Interviewer: The target is an EthD family reductase from Actinomycetes: MYTIVILTRPMAGMGREDFLEHYRTTHYDLATKIPGLLYYQQAEVAHGAEGWGVGDEAFPTHVGLSTYTFASREDAEAGFASAEGVAVDADTGTFMDWPSVLFAPATVIQSFGSPV

The starting nanobody, numbered sequentially like the target, is: QVQLVESGGGLVQAGASLRLSCAASGSISDGFILPMGWYRQAPGKQRELVAAIAYDSGSTNYADSVKGRFTISRDRAKNMVYLQMNSLKPEDTAVYYCNFRKYSSSGRYSSWGQGTQVTVSS

Here is the predicted structure of the unmutated complex.
Amino acid sequence: MYTIVILTRPMAGMGREDFLEHYRTTHYDLATKIPGLLYYQQAEVAHGAEGWGVGDEAFPTHVGLSTYTFASREDAEAGFASAEGVAVDADTGTFMDWPSVLFAPATVIQSFGSPV
Amino acid sequence: QVQLVESGGGLVQAGASLRLSCAASGSISDGFILPMGWYRQAPGKQRELVAAIAYDSGSTNYADSVKGRFTISRDRAKNMVYLQMNSLKPEDTAVYYCNFRKYSSSGRYSSWGQGTQVTVSS
């Protein structure tokens, strides 16, 4: 199992609410069509009293947390080479701040349960 | 950073062949490399994907309008990506661009070449 975890924040001039609306509608619909994708999750990063401090330089300001899981790295590459994968990537340029993206490709060590 | 230079464009008659080359220089192997691609843009139109190739696996994808006529390939040792264009049609007239994309610990990176003109006369 090969997974990709991505932390993102709104592009300049976009508010948090507009970012999340695009993220959970347009971007979600594109991402779930990627061939070979086994698991995909979107999460909103918690800030303030329930999460990362607001306005503190010690904590990042990222808003979206995405997880993409494939059977292998080769399957991830094939998925991202598809028309669907190219469309997802192009969509990131319309709402995500690219210079601040944090990216973690990883081999899954263990899994338990089913996410709800 | 990665710099891209396209070459191989020109003026040809319908039915002819051309081979485009994309030379990549700079730090290429760093990070998660998204598939490299050839795009084209005709006057007054949006840039569209023509073909993509996964850098490590070599998996390919083609726009429906070019399937069976165009072939994308790469030479990882030379950091080259190629587009063999056969049976060219006037509708293939456009500026052709090579694109390199990756994710790294320092963000999402995209680089475009300056483009090479392909003109197909009837």

All structures and binding outcomes here are computed, not measured.

What is the expected outcome of Pro35Ser with Gly107Glu?

Designer: Binding is likely impaired. In the starting design, Pro35 in CDR1 rests against the target's Phe80 and Ala81, while Gly107 in CDR3 forms a backbone hydrogen bond with target Val101. The variant has no reliable pose. Serine may be too polar for that patch, or glutamate may crowd the backbone pairing.

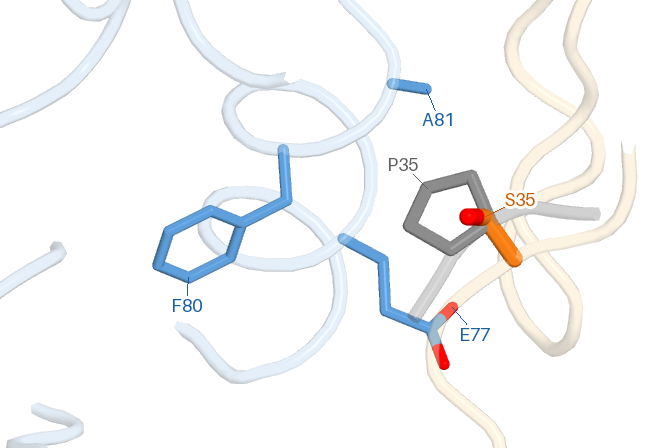
Pro35Ser overlaid on the earlier pose near Phe80 and Ala81, with the old side chain gray, the new one orange and target residues blue. Only one of the repeated predictions is pictured each time, with dashes for its possible hydrogen bonds; only those that persist from model to model count as bonds in the text.

Interviewer: Do Asn61Met and Arg108Phe improve recognition?

Designer: No, predicted recognition worsens. Asn61 in CDR2 touches target Ser82. Arg108 in CDR3 forms a salt bridge with target Asp89, packs against Trp98 and Val101, and bonds to Trp98 backbone to backbone. No dependable pose emerges. Phenylalanine cannot supply the salt bridge, though methionine may share the blame.

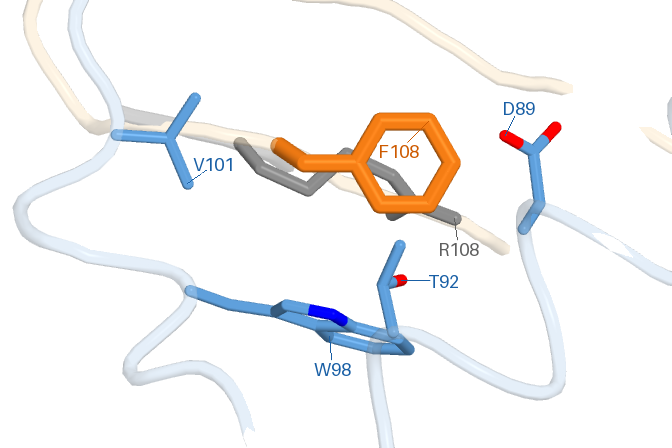
Arg108Phe near target Asp89, Trp98 and Val101.

Interviewer: Should I expect Gly107Asp with Arg108Asn to boost binding?

Designer: No, expect a decline, with the binding geometry left uncertain. The pair removes a positive charge and adds a negative one near the target's acidic Asp89, which plausibly turns attraction into repulsion.

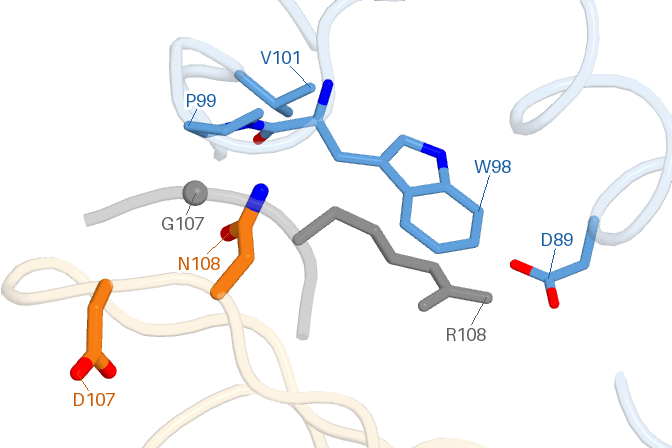
Arg108Asn and Gly107Asp overlaid on the earlier pose near target Asp89, Trp98 and Val101.

Interviewer: Is the binder improved by Ser57Asp and Arg108Lys?

Designer: It appears not; predicted binding falls sharply, and no convincing complex forms. Ser57 in CDR2 makes a hydrogen bond involving the backbone with target Glu77, which aspartate might repel. Lysine keeps the charge at 108 but lacks arginine's flat end group, which suits packing on tryptophan.

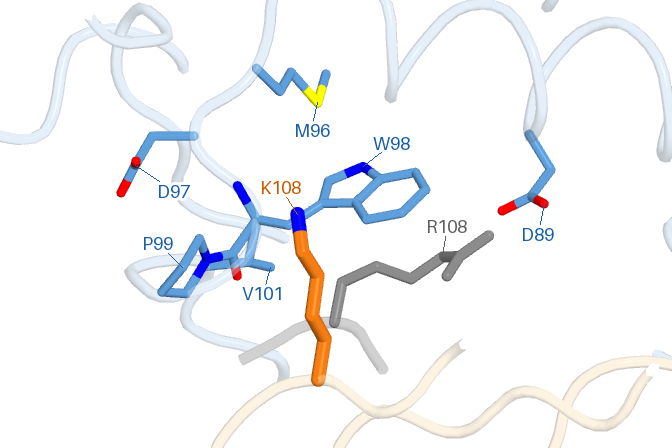
Arg108Lys overlaid on the earlier pose near target Asp89 and Trp98.

Interviewer: What is expected of Ser104His with Gly107Leu?

Designer: Binding is likely much impaired. Ser104 in CDR3 only grazes target Phe103, and Gly107 sits against Val101. The variant cannot be placed reliably. Both mutations add bulk, so the loop may no longer fit beside the target.

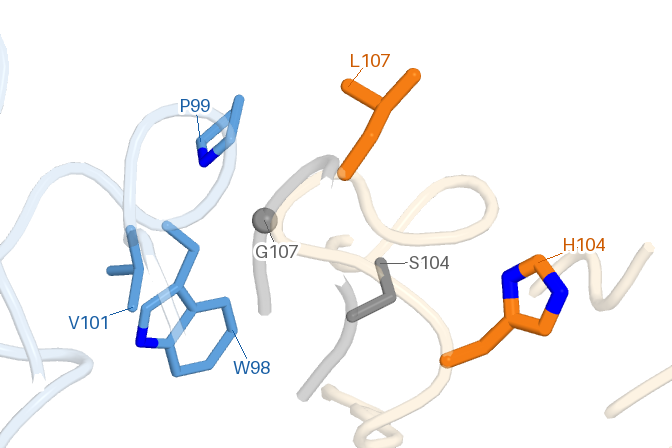
Gly107Leu and Ser104His, with target Trp98, Pro99 and Val101.

Interviewer: Do Pro35Phe and Arg108Asn improve recognition?

Designer: No, modelled recognition worsens, and the pose is uncertain. Asparagine again gives up the salt bridge to target Asp89, while phenylalanine may be too big against Phe80 and Ala81. Their effects cannot be separated.

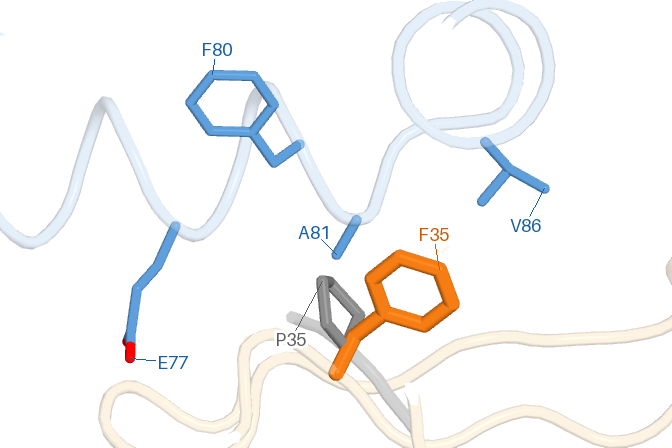
Pro35Phe near target Glu77, Phe80 and Ala81.

Interviewer: Should I expect a boost from Tyr103Val alone?

Designer: No, expect a decline. The binder's Tyr103, in CDR3, lies against the target's Val101 and Phe103. With valine there is no trustworthy pose. Valine is hydrophobic too, so reach or ring shape probably matters here.

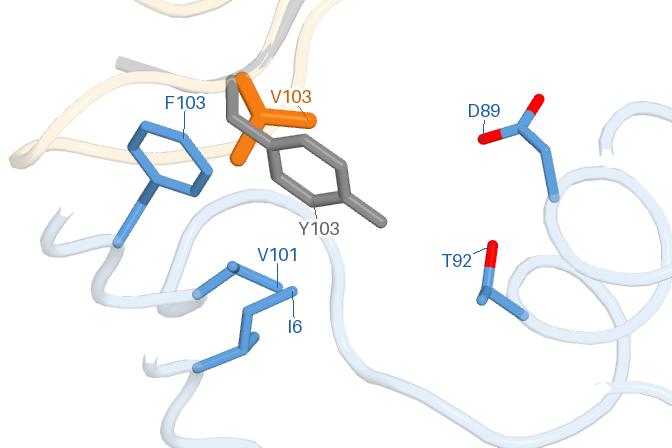
Tyr103Val near target Val101 and Phe103.

Interviewer: Is the binder improved by Phe32Gln with Leu34Trp?

Designer: It appears not; predicted binding worsens. Both are in CDR1, where Phe32 meets the target's Tyr2 and Phe103, and Leu34 just brushes Asp89. The variant finds no clear placement. Glutamine sacrifices aromatic packing, and tryptophan may distort the loop.

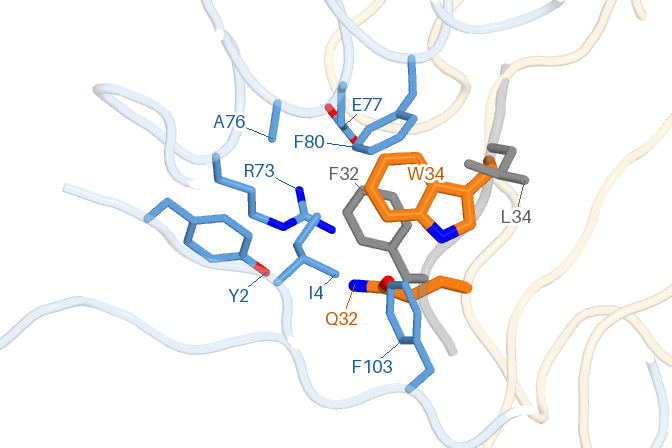
Phe32Gln and Leu34Trp, with target Tyr2, Phe80 and Phe103.

Interviewer: What is the forecast for Asp56Asn with Tyr103Arg?

Designer: Binding is likely much impaired, with no credible pose. Asp56 in CDR2 forms a salt bridge with target Arg73 and a backbone hydrogen bond with Glu77, whose like charge sits close by. Asparagine removes both the attraction and the repulsion. Arginine brings charge to the hydrophobic surface of target Val101 and Phe103, a probable mismatch.

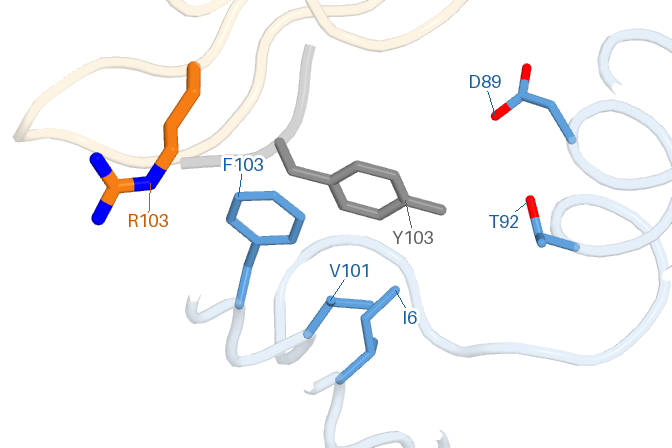
Tyr103Arg overlaid on the earlier pose near target Val101 and Phe103.

Interviewer: Does Asp56Ser improve recognition?

Designer: No, predicted recognition is about the same, so the starting design stays. Serine loses the salt bridge to target Arg73, but escapes the repulsion from Glu77 and hydrogen bonds to it. These effects may cancel, which hints that Tyr103Arg is the larger problem in the previous variant.

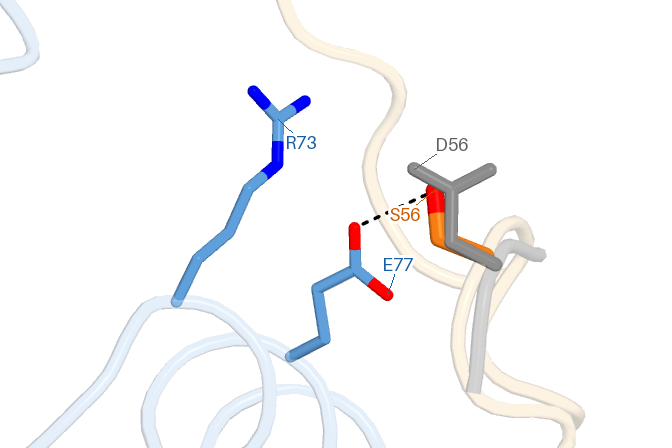
Asp56Ser beside target Arg73 and Glu77.

Interviewer: Should I expect Pro35Leu with Ala54Ser to boost binding?

Designer: Yes, a large boost is likely, and this becomes the best design so far. Leucine keeps proline's contacts with target Phe80 and Ala81, and Ser54 in CDR2 rests on Glu77 as alanine does. The pose shifts, however. The binder's Phe32 gains a backbone hydrogen bond to Arg73, and its Ile33 settles against Glu77 and Phe80. Meanwhile its Leu49 leaves Val86, Ser59 draws away from Ala78, and Ser57 loses its backbone bond to Glu77. Leucine may seat CDR1 better on the target's helix, though the mutations come together.

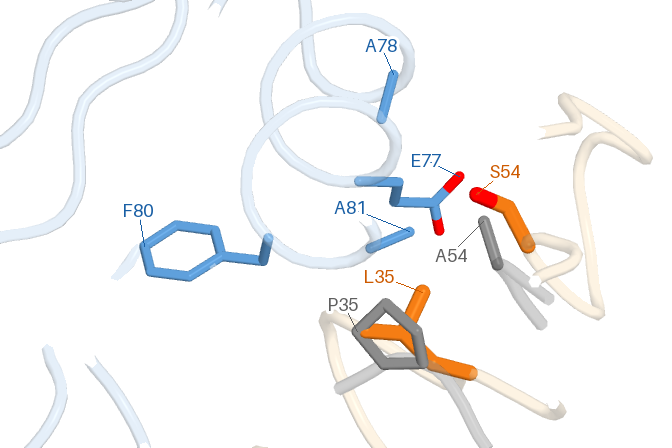
Pro35Leu and Ala54Ser beside target Glu77, Phe80 and Ala81.

Interviewer: Is that design improved by Leu35Phe and Arg108Ser?

Designer: It appears not; modelled binding drops steeply, and the pose becomes unreliable. Serine can replace neither arginine's salt bridge to target Asp89 nor its packing on Trp98. Phenylalanine may also overfill the space leucine occupies against Phe80 and Ala81.

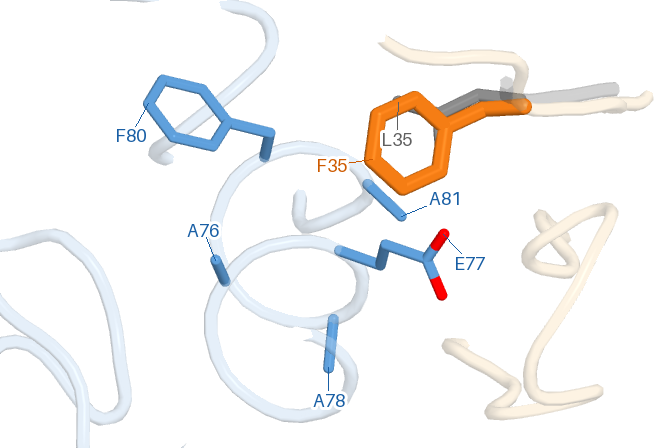
Leu35Phe overlaid on the earlier pose near target Phe80 and Ala81.

Interviewer: What is the expected outcome of Leu34Ile?

Designer: Binding is likely improved, and the mutation is carried forward. Leu34 now only skims target Glu77, and isoleucine makes no lasting target contact. Elsewhere, the binder's Arg101 gains packing on Asp89, and its Tyr103 on Phe80. The effect seems indirect, perhaps because isoleucine's branching near the backbone reshapes CDR1.

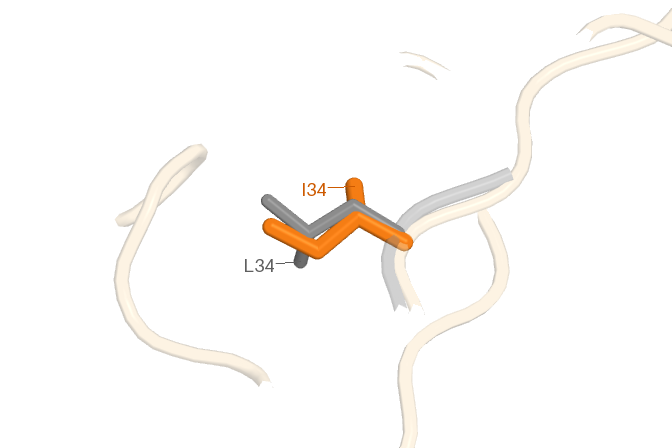
Leu34Ile, with no target residue near enough to be drawn.

Interviewer: Do Ser57Val and Ser104Glu improve recognition?

Designer: No, predicted recognition worsens. Valine trades serine's hydrogen bond to target Glu77 for packing on Glu74. Position 104 still hardly reaches target Phe103, although the binder's Ser105 gains a backbone bond to it. A hydroxyl probably suits that acidic stretch of helix better than valine, but Glu104 may also cost something.

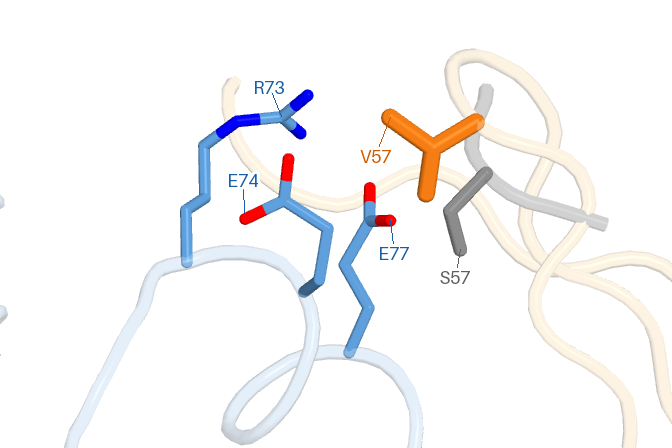
Ser57Val near target Glu74 and Glu77.

Interviewer: Should I expect a boost from Phe32Tyr with Gly107Ala?

Designer: No, expect a steep decline and no well-defined pose. In the best design so far, Phe32 nestles against target Ile4, Phe103 and Pro105, while Gly107 lightly touches Val101 and Phe103. The added hydroxyl may not fit that hydrophobic site, or the loop may need glycine's flexibility.

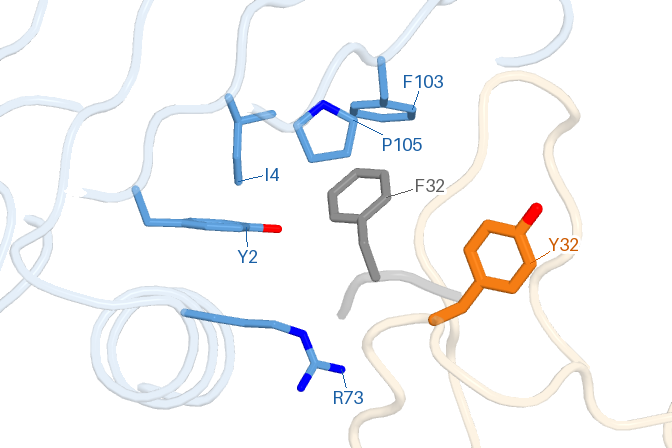
Phe32Tyr overlaid on the earlier pose near target Ile4, Phe103 and Pro105.

Interviewer: Is the binder improved by Ser54Ala with Ser59Arg?

Designer: It appears so; predicted binding improves, and both mutations are kept. Position 54 returns to alanine and still rests on target Glu77. Ser59 in CDR2 scarcely reaches Ala78, whereas arginine packs against it and forms a salt bridge with Asp75. That bridge is a plausible source of the gain, though it is not isolated.

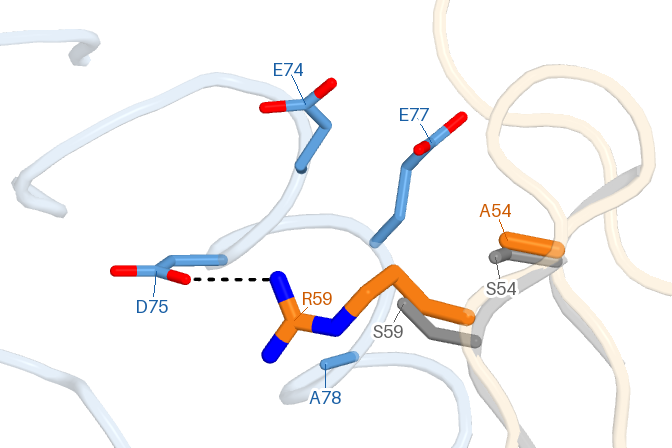
Ser59Arg and Ser54Ala near target Asp75, Glu77 and Ala78.

Interviewer: Which design is best overall?

Designer: This last one, carrying Leu34Ile, Pro35Leu and Ser59Arg. It has a confidently modelled interface and is predicted to bind far better than the start: QVQLVESGGGLVQAGASLRLSCAASGSISDGFIILMGWYRQAPGKQRELVAAIAYDSGRTNYADSVKGRFTISRDRAKNMVYLQMNSLKPEDTAVYYCNFRKYSSSGRYSSWGQGTQVTVSS

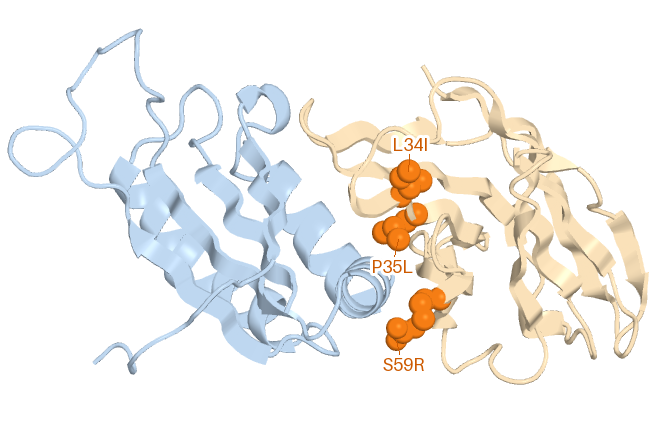
The final complex, with the target pale blue, the binder pale orange and the side chains changed from the start as orange spheres.

Interviewer: What does this target want from a binder?

Designer: The predictions favor hydrophobic packing flanked by positive charge. Binder Phe32 covers target Ile4, Phe103 and Pro105, while Ile33 and a medium-sized aliphatic residue, Leu35, pack around Phe80, with isoleucine preferred at 34. Binder Tyr103 needs its long aromatic side chain, which meets target Phe80 and Phe103 and hydrogen bonds to Asp89.

For the target's acidic residues, they favor arginines at binder positions 101 and 108 against Asp89, and at 59 against Asp75. Small residues suit 54 and 57 beside Glu77, with a hydroxyl at 57, and 56 accepts aspartate or serine.

They disfavor shortening Tyr103. Every variant replacing Phe32, Ser57, Gly107 or Arg108 also fares worse, as do those with serine or phenylalanine at 35, but each of those carries a second mutation, so these warnings are less certain.